Designing a minibinder against SecA

A tyrosine on one of the target's helices, with two glutamates following it, marks the site considered here. Nearby, another helix presents a nonpolar surface of alanine, phenylalanine and leucine. The target is a bacterial sequence annotated as the protein export ATPase SecA.

Target sequence: MDLIETERLVLRQQTLEDAAFILALMNDPEWFRYIGDRGIRTYEEARAYIQEGALKMYDRHDFGLYLMELKGDRTPVGICGLIKRDSLDDVDLGFALARAYRGNGYAREAAAATVAYARDVVGLCRVVAIVSPDNTDSLRLLEGLGFSFERLIDYPTGDRVNLLALAI

Starting binder, 86 residues: NMSGYEFFKKEFEKQFGVDFDKFFKGLVDEYESGKGTLDELKAVMVGFAQIIFGDASDLKEAAKSAKDVEELKEVIDAFVQKLLSQ

Co-folded model of the target and the binder:
């Protein structure tokens, strides 16, 4: 069942059947550059990643990172959703697109709908986002949605990243 | 003049921006080392074909009989060649 519907997209919970797509997405050079390489290289590692990540998040919080699909044919194009990290007090927004689907406004469309979901369904008053300082496309997207820089934080990989915030 | 398998590789790289030969070598190495199984490799490749081409059920069925990596490549090649000839 679809959780969020937009003009062009449906966002749904991930399942273990998404492991091939997630594996390919996580091995994209831009994923390595901006999100980090977790060493996930096999189908069973991707299945475990989904199980220990997204599926546990849904069970614990009733939200998580959703799979983005085109309406019509349900082609998977990326992920977008809400993350609760032990290292942050606030829930953060995350998104990533497969290379072929970048540059079409899909990430902005999904992110905007996810922020509305965070406000109207989850009941949050505030959402943050973690973005590498050199990821100018994501910074522009988030600023266009009304996020503003709040502080630098240490990411678990050792990198310093921007924390942006939006009151909702 | 492009083989079905080469077409598959190029479509994968277009879709994800991932070097297919490097990515696939990693999967094969896991299988050959005994850490992964051939059925896992089949599932990954069928999953990619489903994403790229929309319906990979013929490939999923044909892959059941593949006994090694080379037979799996041949099955993928034949599947894609059939699609291209339509």

All structures and effects described here come from computation, and none from experiment.

The binder meets the target mainly through its first three helices. Each trial makes two substitutions in the working design, the best variant so far, and is compared with it. Substituted residues always belong to the binder, and the partners they touch belong to the target.

Trial 1. G17Q changes a loop glycine that grazes target Pro29 and Arg99, and E40D shortens a helix 3 glutamate near the like charge of target Glu44. The pair is predicted to weaken binding and is not kept. No reliable binding geometry emerges. Aspartate leaves the charge unchanged, and the loop may need glycine's flexibility.

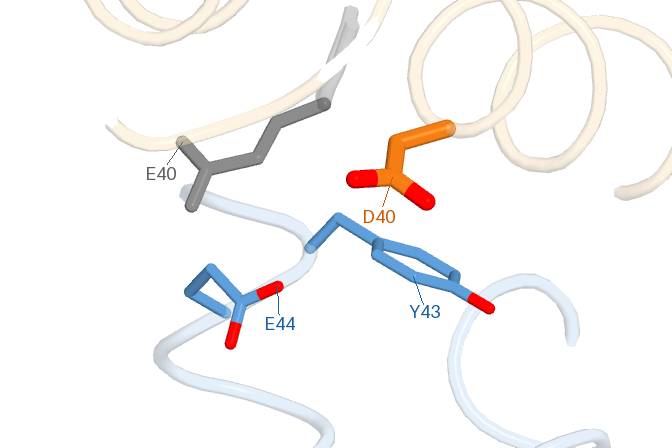
E40D near target Tyr43 and Glu44, with the old side chain gray, the new one orange and target residues blue, as in all close-ups. These views use one predicted model apiece and draw its polar contacts as dashes; the text counts only contacts that most of the models share.

Trial 2. F16W enlarges a helix 1 ring that rests on target Phe21, Ala24 and Ala98, while E30S trims a helix 2 side chain lying against Thr42. This variant is a poorer predicted binder, and its placement is uncertain. Tryptophan may be too bulky, or serine too short to reach the target.

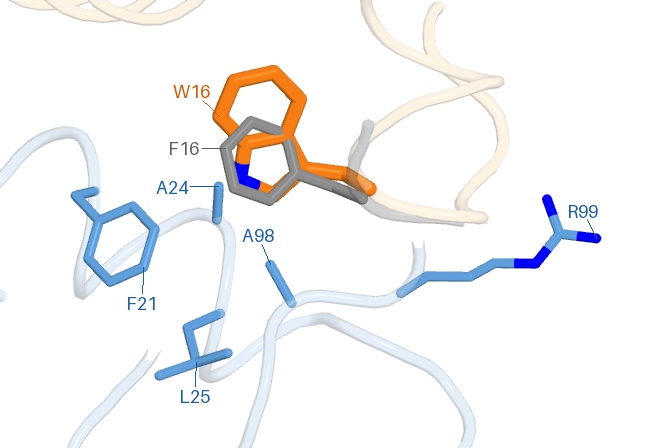
F16W laid onto the working design's pose, with target Phe21, Ala24 and Ala98.

Trial 3. Q15V alters a helix 1 residue whose backbone hydrogen-bonds to the backbone of target Arg99 and Ala100, and F16R replaces the neighboring ring on Phe21, Ala24 and Ala98. By the model, the variant is less likely to bind. Its contacts cannot be assigned, but arginine would bring charge to a nonpolar patch, and valine generally suits helices poorly.

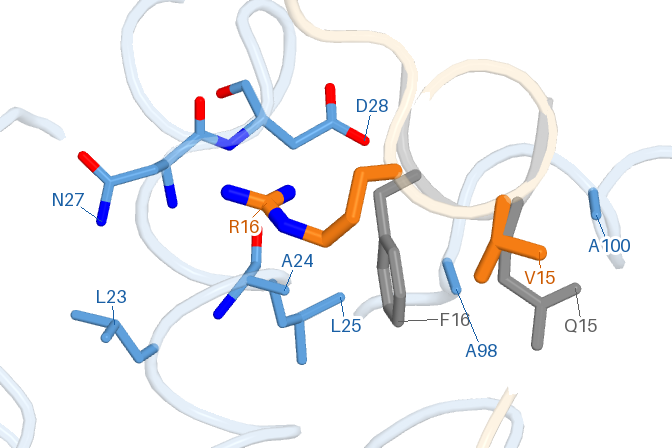
F16R and Q15V laid onto the working design's pose, with target Ala24, Ala98 and Ala100.

Trial 4. F16W again replaces the ring on target Phe21, Ala24 and Ala98, now with A43D, at a helix 3 alanine touching target Tyr43. The substitutions are predicted to destabilize the complex, and no clear arrangement results. Both tryptophan variants fare worse, which hints at crowding, although burying aspartate against a ring could also be costly.

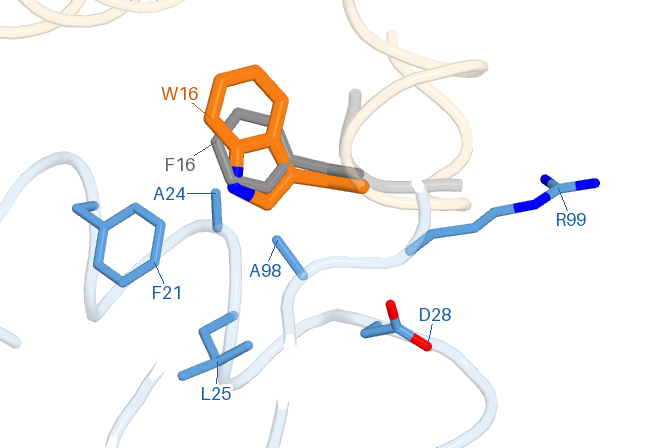
F16W among target Phe21, Ala24, Asp28 and Ala98.

Trial 5. Q15N shortens the residue whose backbone pairs with target Arg99 and Ala100, and V18L extends a loop valine that only brushes Ala24, Asn27 and Asp28. Predicted binding is about the same, so the starting sequence remains the working design. The binder nevertheless shifts: Asn15 hydrogen-bonds to target Arg99, Leu18 meets Asn27, and Phe23 reaches Arg41. Binder Phe16 leaves its nonpolar patch for Asn27 and Asp28. The gains and losses appear to cancel.

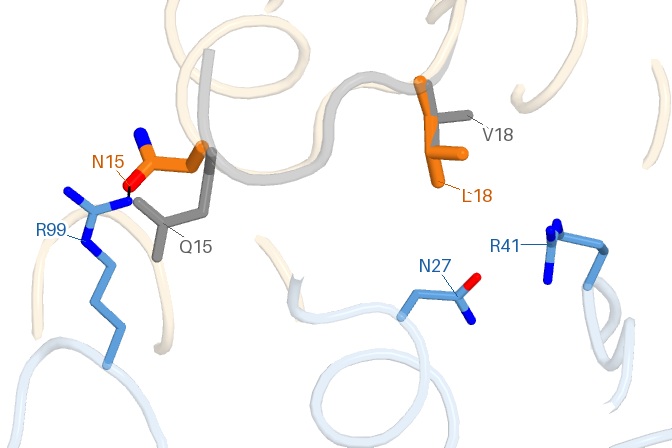
Q15N and V18L with target Asn27, Arg41 and Arg99, the old binder laid onto the new pose.

Trial 6. V18L, at the valine skimming target Ala24, Asn27 and Asp28, is combined with A43K, at the alanine against target Tyr43. The variant is predicted to bind worse and has no dependable pose. Variants with either charge at binder position 43 have now lost ground, so this spot may prefer a small, neutral residue.

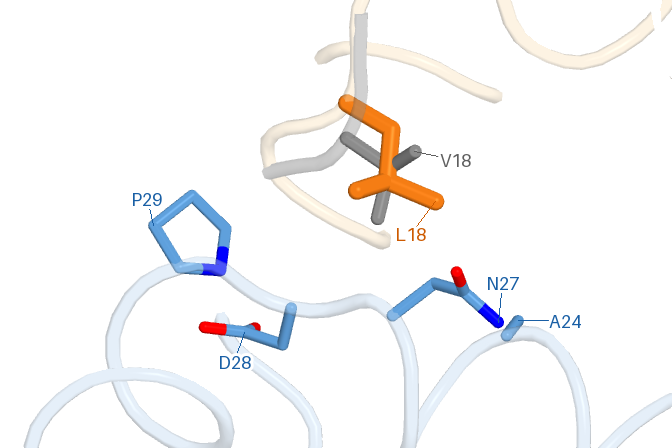
V18L beside target Ala24, Asn27, Asp28 and Pro29.

Trial 7. Q15E puts an acid where the backbone bonds to target Arg99 and Ala100, and F23S removes a helix 2 ring lying on Leu23 and Asn27. The result is a poorer predicted binder whose contacts are unresolved. Lost nonpolar packing is a plausible cause, since serine cannot cover a leucine as phenylalanine does.

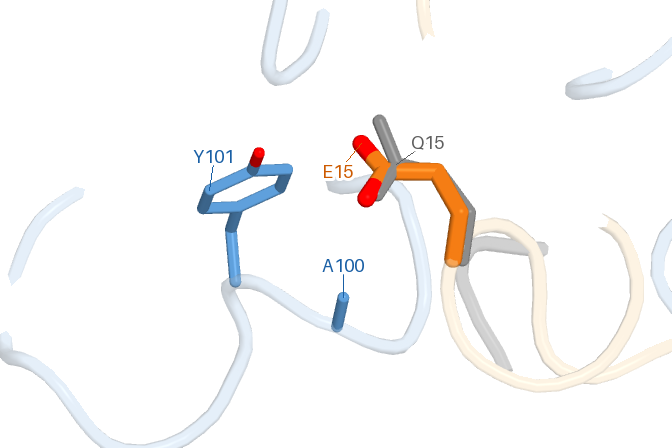
Q15E laid onto the working design's pose, near target Ala100 and Tyr101.

Trial 8. Q15N, beside target Arg99 and Ala100, returns with V44E, at a helix 3 valine nestled against Leu23 and Tyr43. Together they are predicted to weaken binding, and the binder cannot be placed with confidence. Because Q15N is tolerated in trial 5, suspicion falls on the glutamate, which would bury a charge between hydrophobic side chains.

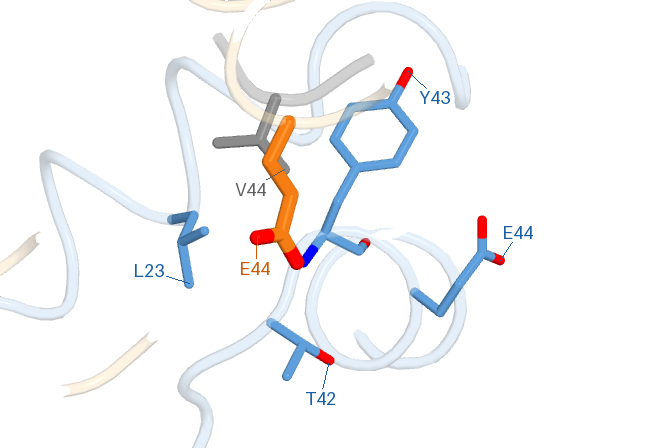
V44E with target Leu23, Thr42, Tyr43 and Glu44.

Trial 9. F16Y adds a hydroxyl to the ring on target Phe21, Ala24 and Ala98, and V18L lengthens the valine lightly touching Ala24, Asn27 and Asp28. The variant is predicted to bind far better and becomes the working design. The binder shifts, bringing Tyr16 onto target Asn27 and Asp28 and Leu18 onto Asn27. Binder Phe23, Val44 and Ile51 gain target Arg41, Ala20 and Ala98, respectively, while Gln15 loses its backbone bonds and Ala43 leaves Tyr43. Better seating of helix 3 may explain the gain, which cannot be assigned to either substitution alone.

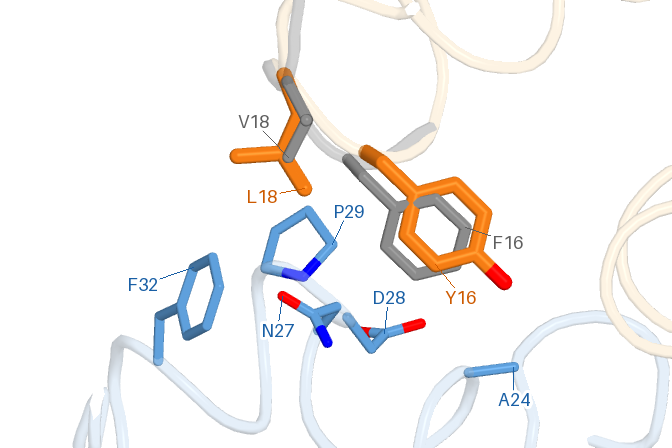
F16Y and V18L with target Asn27, Asp28 and Phe32, the old binder laid onto the new pose.

Trial 10. G36I and G54A replace two loop glycines. Gly36 has no lasting contact, whereas the backbone of Gly54 hydrogen-bonds to target Tyr101. The pair is predicted to strengthen binding greatly, and both are carried forward. Ile36 now lies against target Tyr43 and Glu44, while Ala54 merely grazes Ala100. Binder Glu30 gains contact with Glu44, and Phe23 loses Asn27. Covering the tyrosine with a hydrophobic side chain is a plausible benefit, though either substitution could also stiffen its loop.

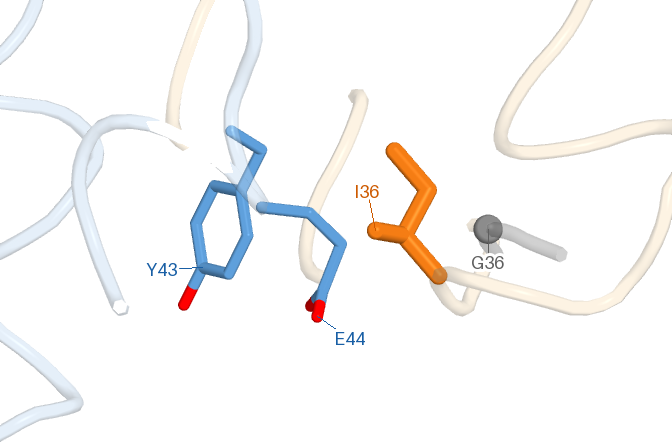
G36I beside target Tyr43 and Glu44.

Trial 11. F23W enlarges the ring on target Leu23 and Arg41. E30M replaces a glutamate that hydrogen-bonds to target Thr42 and the backbone of Tyr43 and Glu44. By the model, this variant is far less likely to bind, and it finds no convincing placement. A carboxylate suits the free backbone NH groups at the start of a helix, an interaction methionine cannot reproduce. Tryptophan may add crowding.

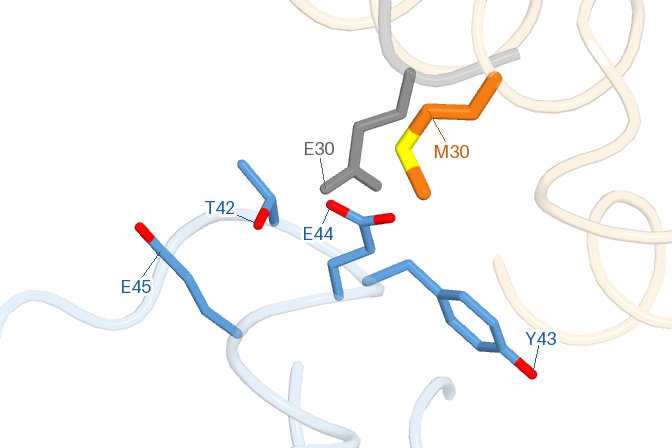
E30M with target Thr42, Tyr43, Glu44 and Glu45.

Trial 12. L18G removes the loop side chain resting on target Asn27 and Phe32, and I52V shortens a helix 3 residue with no persistent target contact. The variant is a much poorer predicted binder, with uncertain geometry. Glycine probably sacrifices packing and loosens the loop, while valine could disturb the binder's own fold.

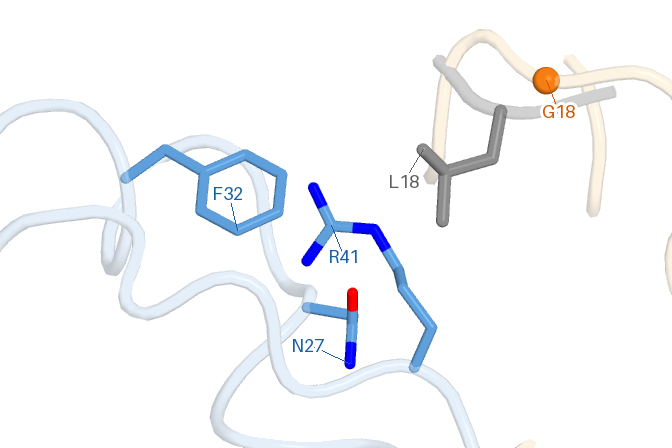
L18G near target Asn27, Phe32 and Arg41.

Trial 13. K35A trims a loop lysine that brushes target Glu44, and I51H replaces a helix 3 isoleucine on Ala98. These are predicted to destabilize the complex severely. Ala35 still only brushes Glu44, while His51 contacts target Phe21, Ala24, Leu25 and Ala98 and bonds backbone to backbone with Ala100. Binder Phe48 gains Leu23, but on helix 2, Phe23 leaves target Arg41, Leu27 leaves Thr42, and Glu30 loses its hydrogen bond to Thr42. Those losses, and a polar ring in a nonpolar patch, may outweigh the added contacts.

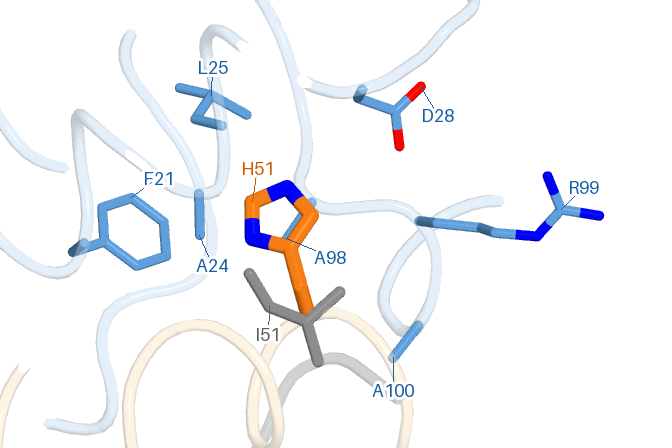
I51H among target Phe21, Ala24, Leu25, Ala98 and Ala100.

Trial 14. K35Y replaces the lysine grazing target Glu44, and V44I adds a carbon to the valine seated among Ala20, Leu23 and Tyr43. The variant is predicted to bind far worse. No trustworthy pose shows why. The space around binder position 44 may be too tight for isoleucine, but the new tyrosine could also be responsible.

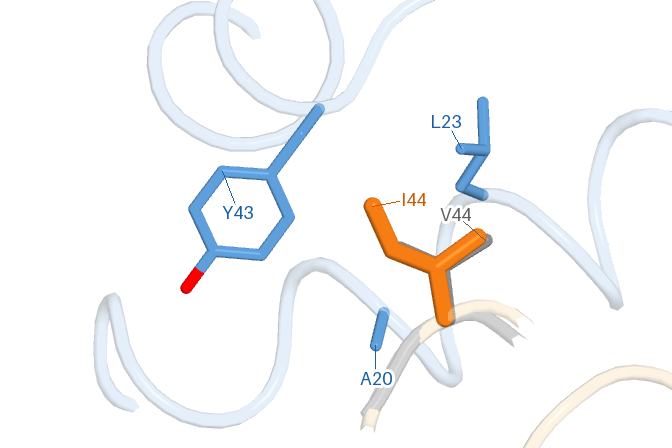
V44I with target Ala20, Leu23 and Tyr43.

Trial 15. F23W, at the ring on target Leu23 and Arg41, now accompanies E30Y, at the glutamate bonded to Thr42 and the adjoining backbone. The pair is predicted to weaken binding sharply, leaving the contacts undefined. As in trial 11, a lost carboxylate and an oversized ring are both plausible causes, and the two cannot be separated.

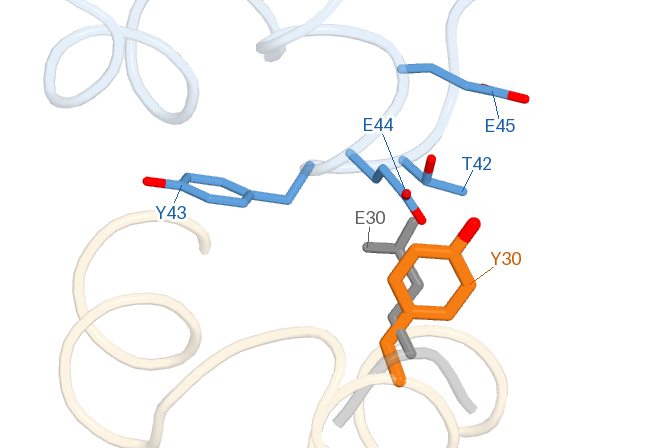
E30Y with target Thr42, Tyr43, Glu44 and Glu45.

Trial 16. K35H changes the lysine at the edge of target Glu44, and G47A adds a methyl group to a helix 3 glycine with no stable contact. The variant is a better predicted binder and becomes the working design. His35 settles against target Glu44 and Ala47 against Ala20. Binder Glu30, Phe48 and Ile51 also gain packing with target Tyr43, Leu23 and Ala24, respectively. Alanine may fill a small gap and steady its helix, and histidine's closer contact may contribute.

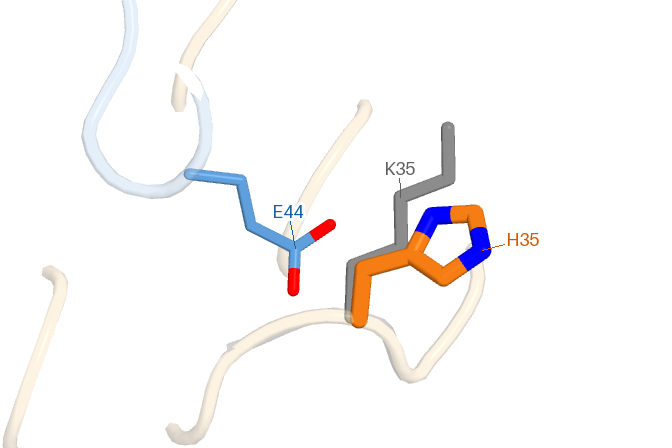
K35H beside target Glu44.

Trial 17. E30N shortens and neutralizes the glutamate bonded to target Thr42 and the backbone of Tyr43 and Glu44. I51W enlarges the isoleucine on target Ala24 and Ala98. The model makes this variant far less likely to bind and gives it no settled position. Asparagine may fall short of the hydrogen-bond partners, and tryptophan may hold helix 3 away from the surface.

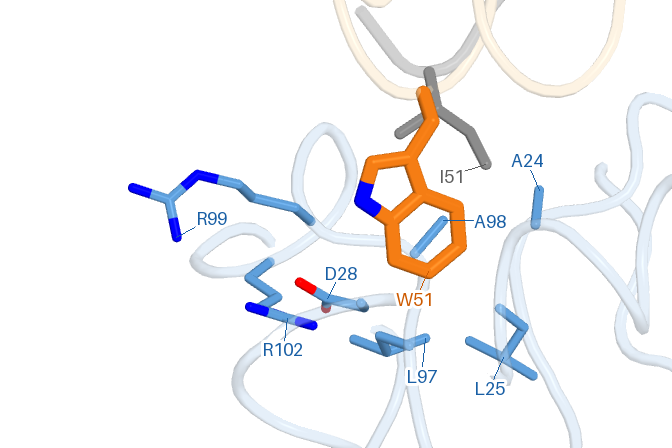
I51W among target Ala24, Leu25, Ala98 and Arg99.

Trial 18. Y16F removes the hydroxyl from the ring on target Asn27 and Asp28, and H35S replaces the histidine against Glu44. Predicted binding is essentially unchanged, and the working design stands. Phe16 keeps the same partners, Ser35 only skims Glu44, and binder Leu27 loses Thr42. Unless opposing effects cancel, neither the hydroxyl nor the histidine seems essential.

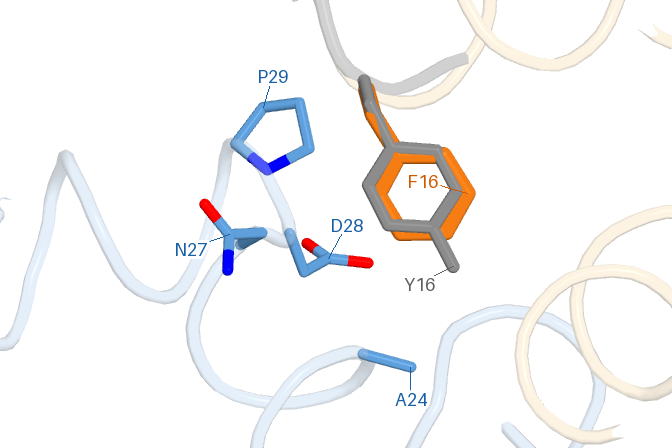
Y16F with target Ala24, Asn27, Asp28 and Pro29.

The best design of the series is that of trial 16. It carries F16Y, V18L, K35H, G36I, G47A and G54A, and is predicted to bind far better than the start, with a confidently modelled interface.

Final binder: NMSGYEFFKKEFEKQYGLDFDKFFKGLVDEYESGHITLDELKAVMVAFAQIIFADASDLKEAAKSAKDVEELKEVIDAFVQKLLSQ

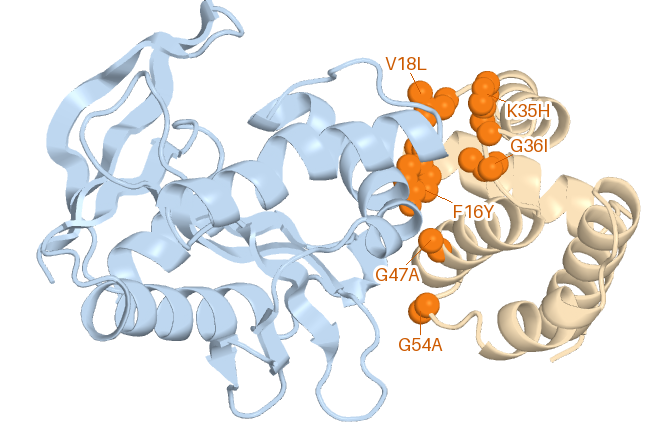
The final complex, with the target pale blue, the binder pale orange and side chains that differ from the start as orange spheres.

The predictions favor a closely fitted nonpolar face on binder helix 3. Val44 sits among target Ala20, Leu23 and Tyr43, Ala47 meets Ala20, Phe48 covers Leu23 and Ala24, and Ile51 spans Ala24 and Ala98. Around this face, they favor a hydrophobic residue at binder position 36 against target Tyr43, phenylalanine at 23 against Leu23 and Arg41, and tyrosine or phenylalanine at 16 together with leucine at 18, both against Asn27.

The favored polar anchor is binder Glu30, which hydrogen-bonds to target Thr42 and the adjoining backbone despite the nearby charge of Glu44. Every variant replacing it is a poorer predicted binder, though each carries a second substitution. The final model also has a salt bridge from binder Glu40 to target Arg47 and a hydrogen bond from binder Gln50 to target Tyr101, neither tested alone.

Because substitutions come in pairs, what to avoid is also an inference. The predictions disfavor charge at binder positions 16, 43 and 44, tryptophan at 16, 23 and 51, histidine at 51, extra bulk at 44, and very small residues at 18 and 23. They favor modest nonpolar additions that fill gaps while leaving the hydrogen bonds around target Thr42 intact.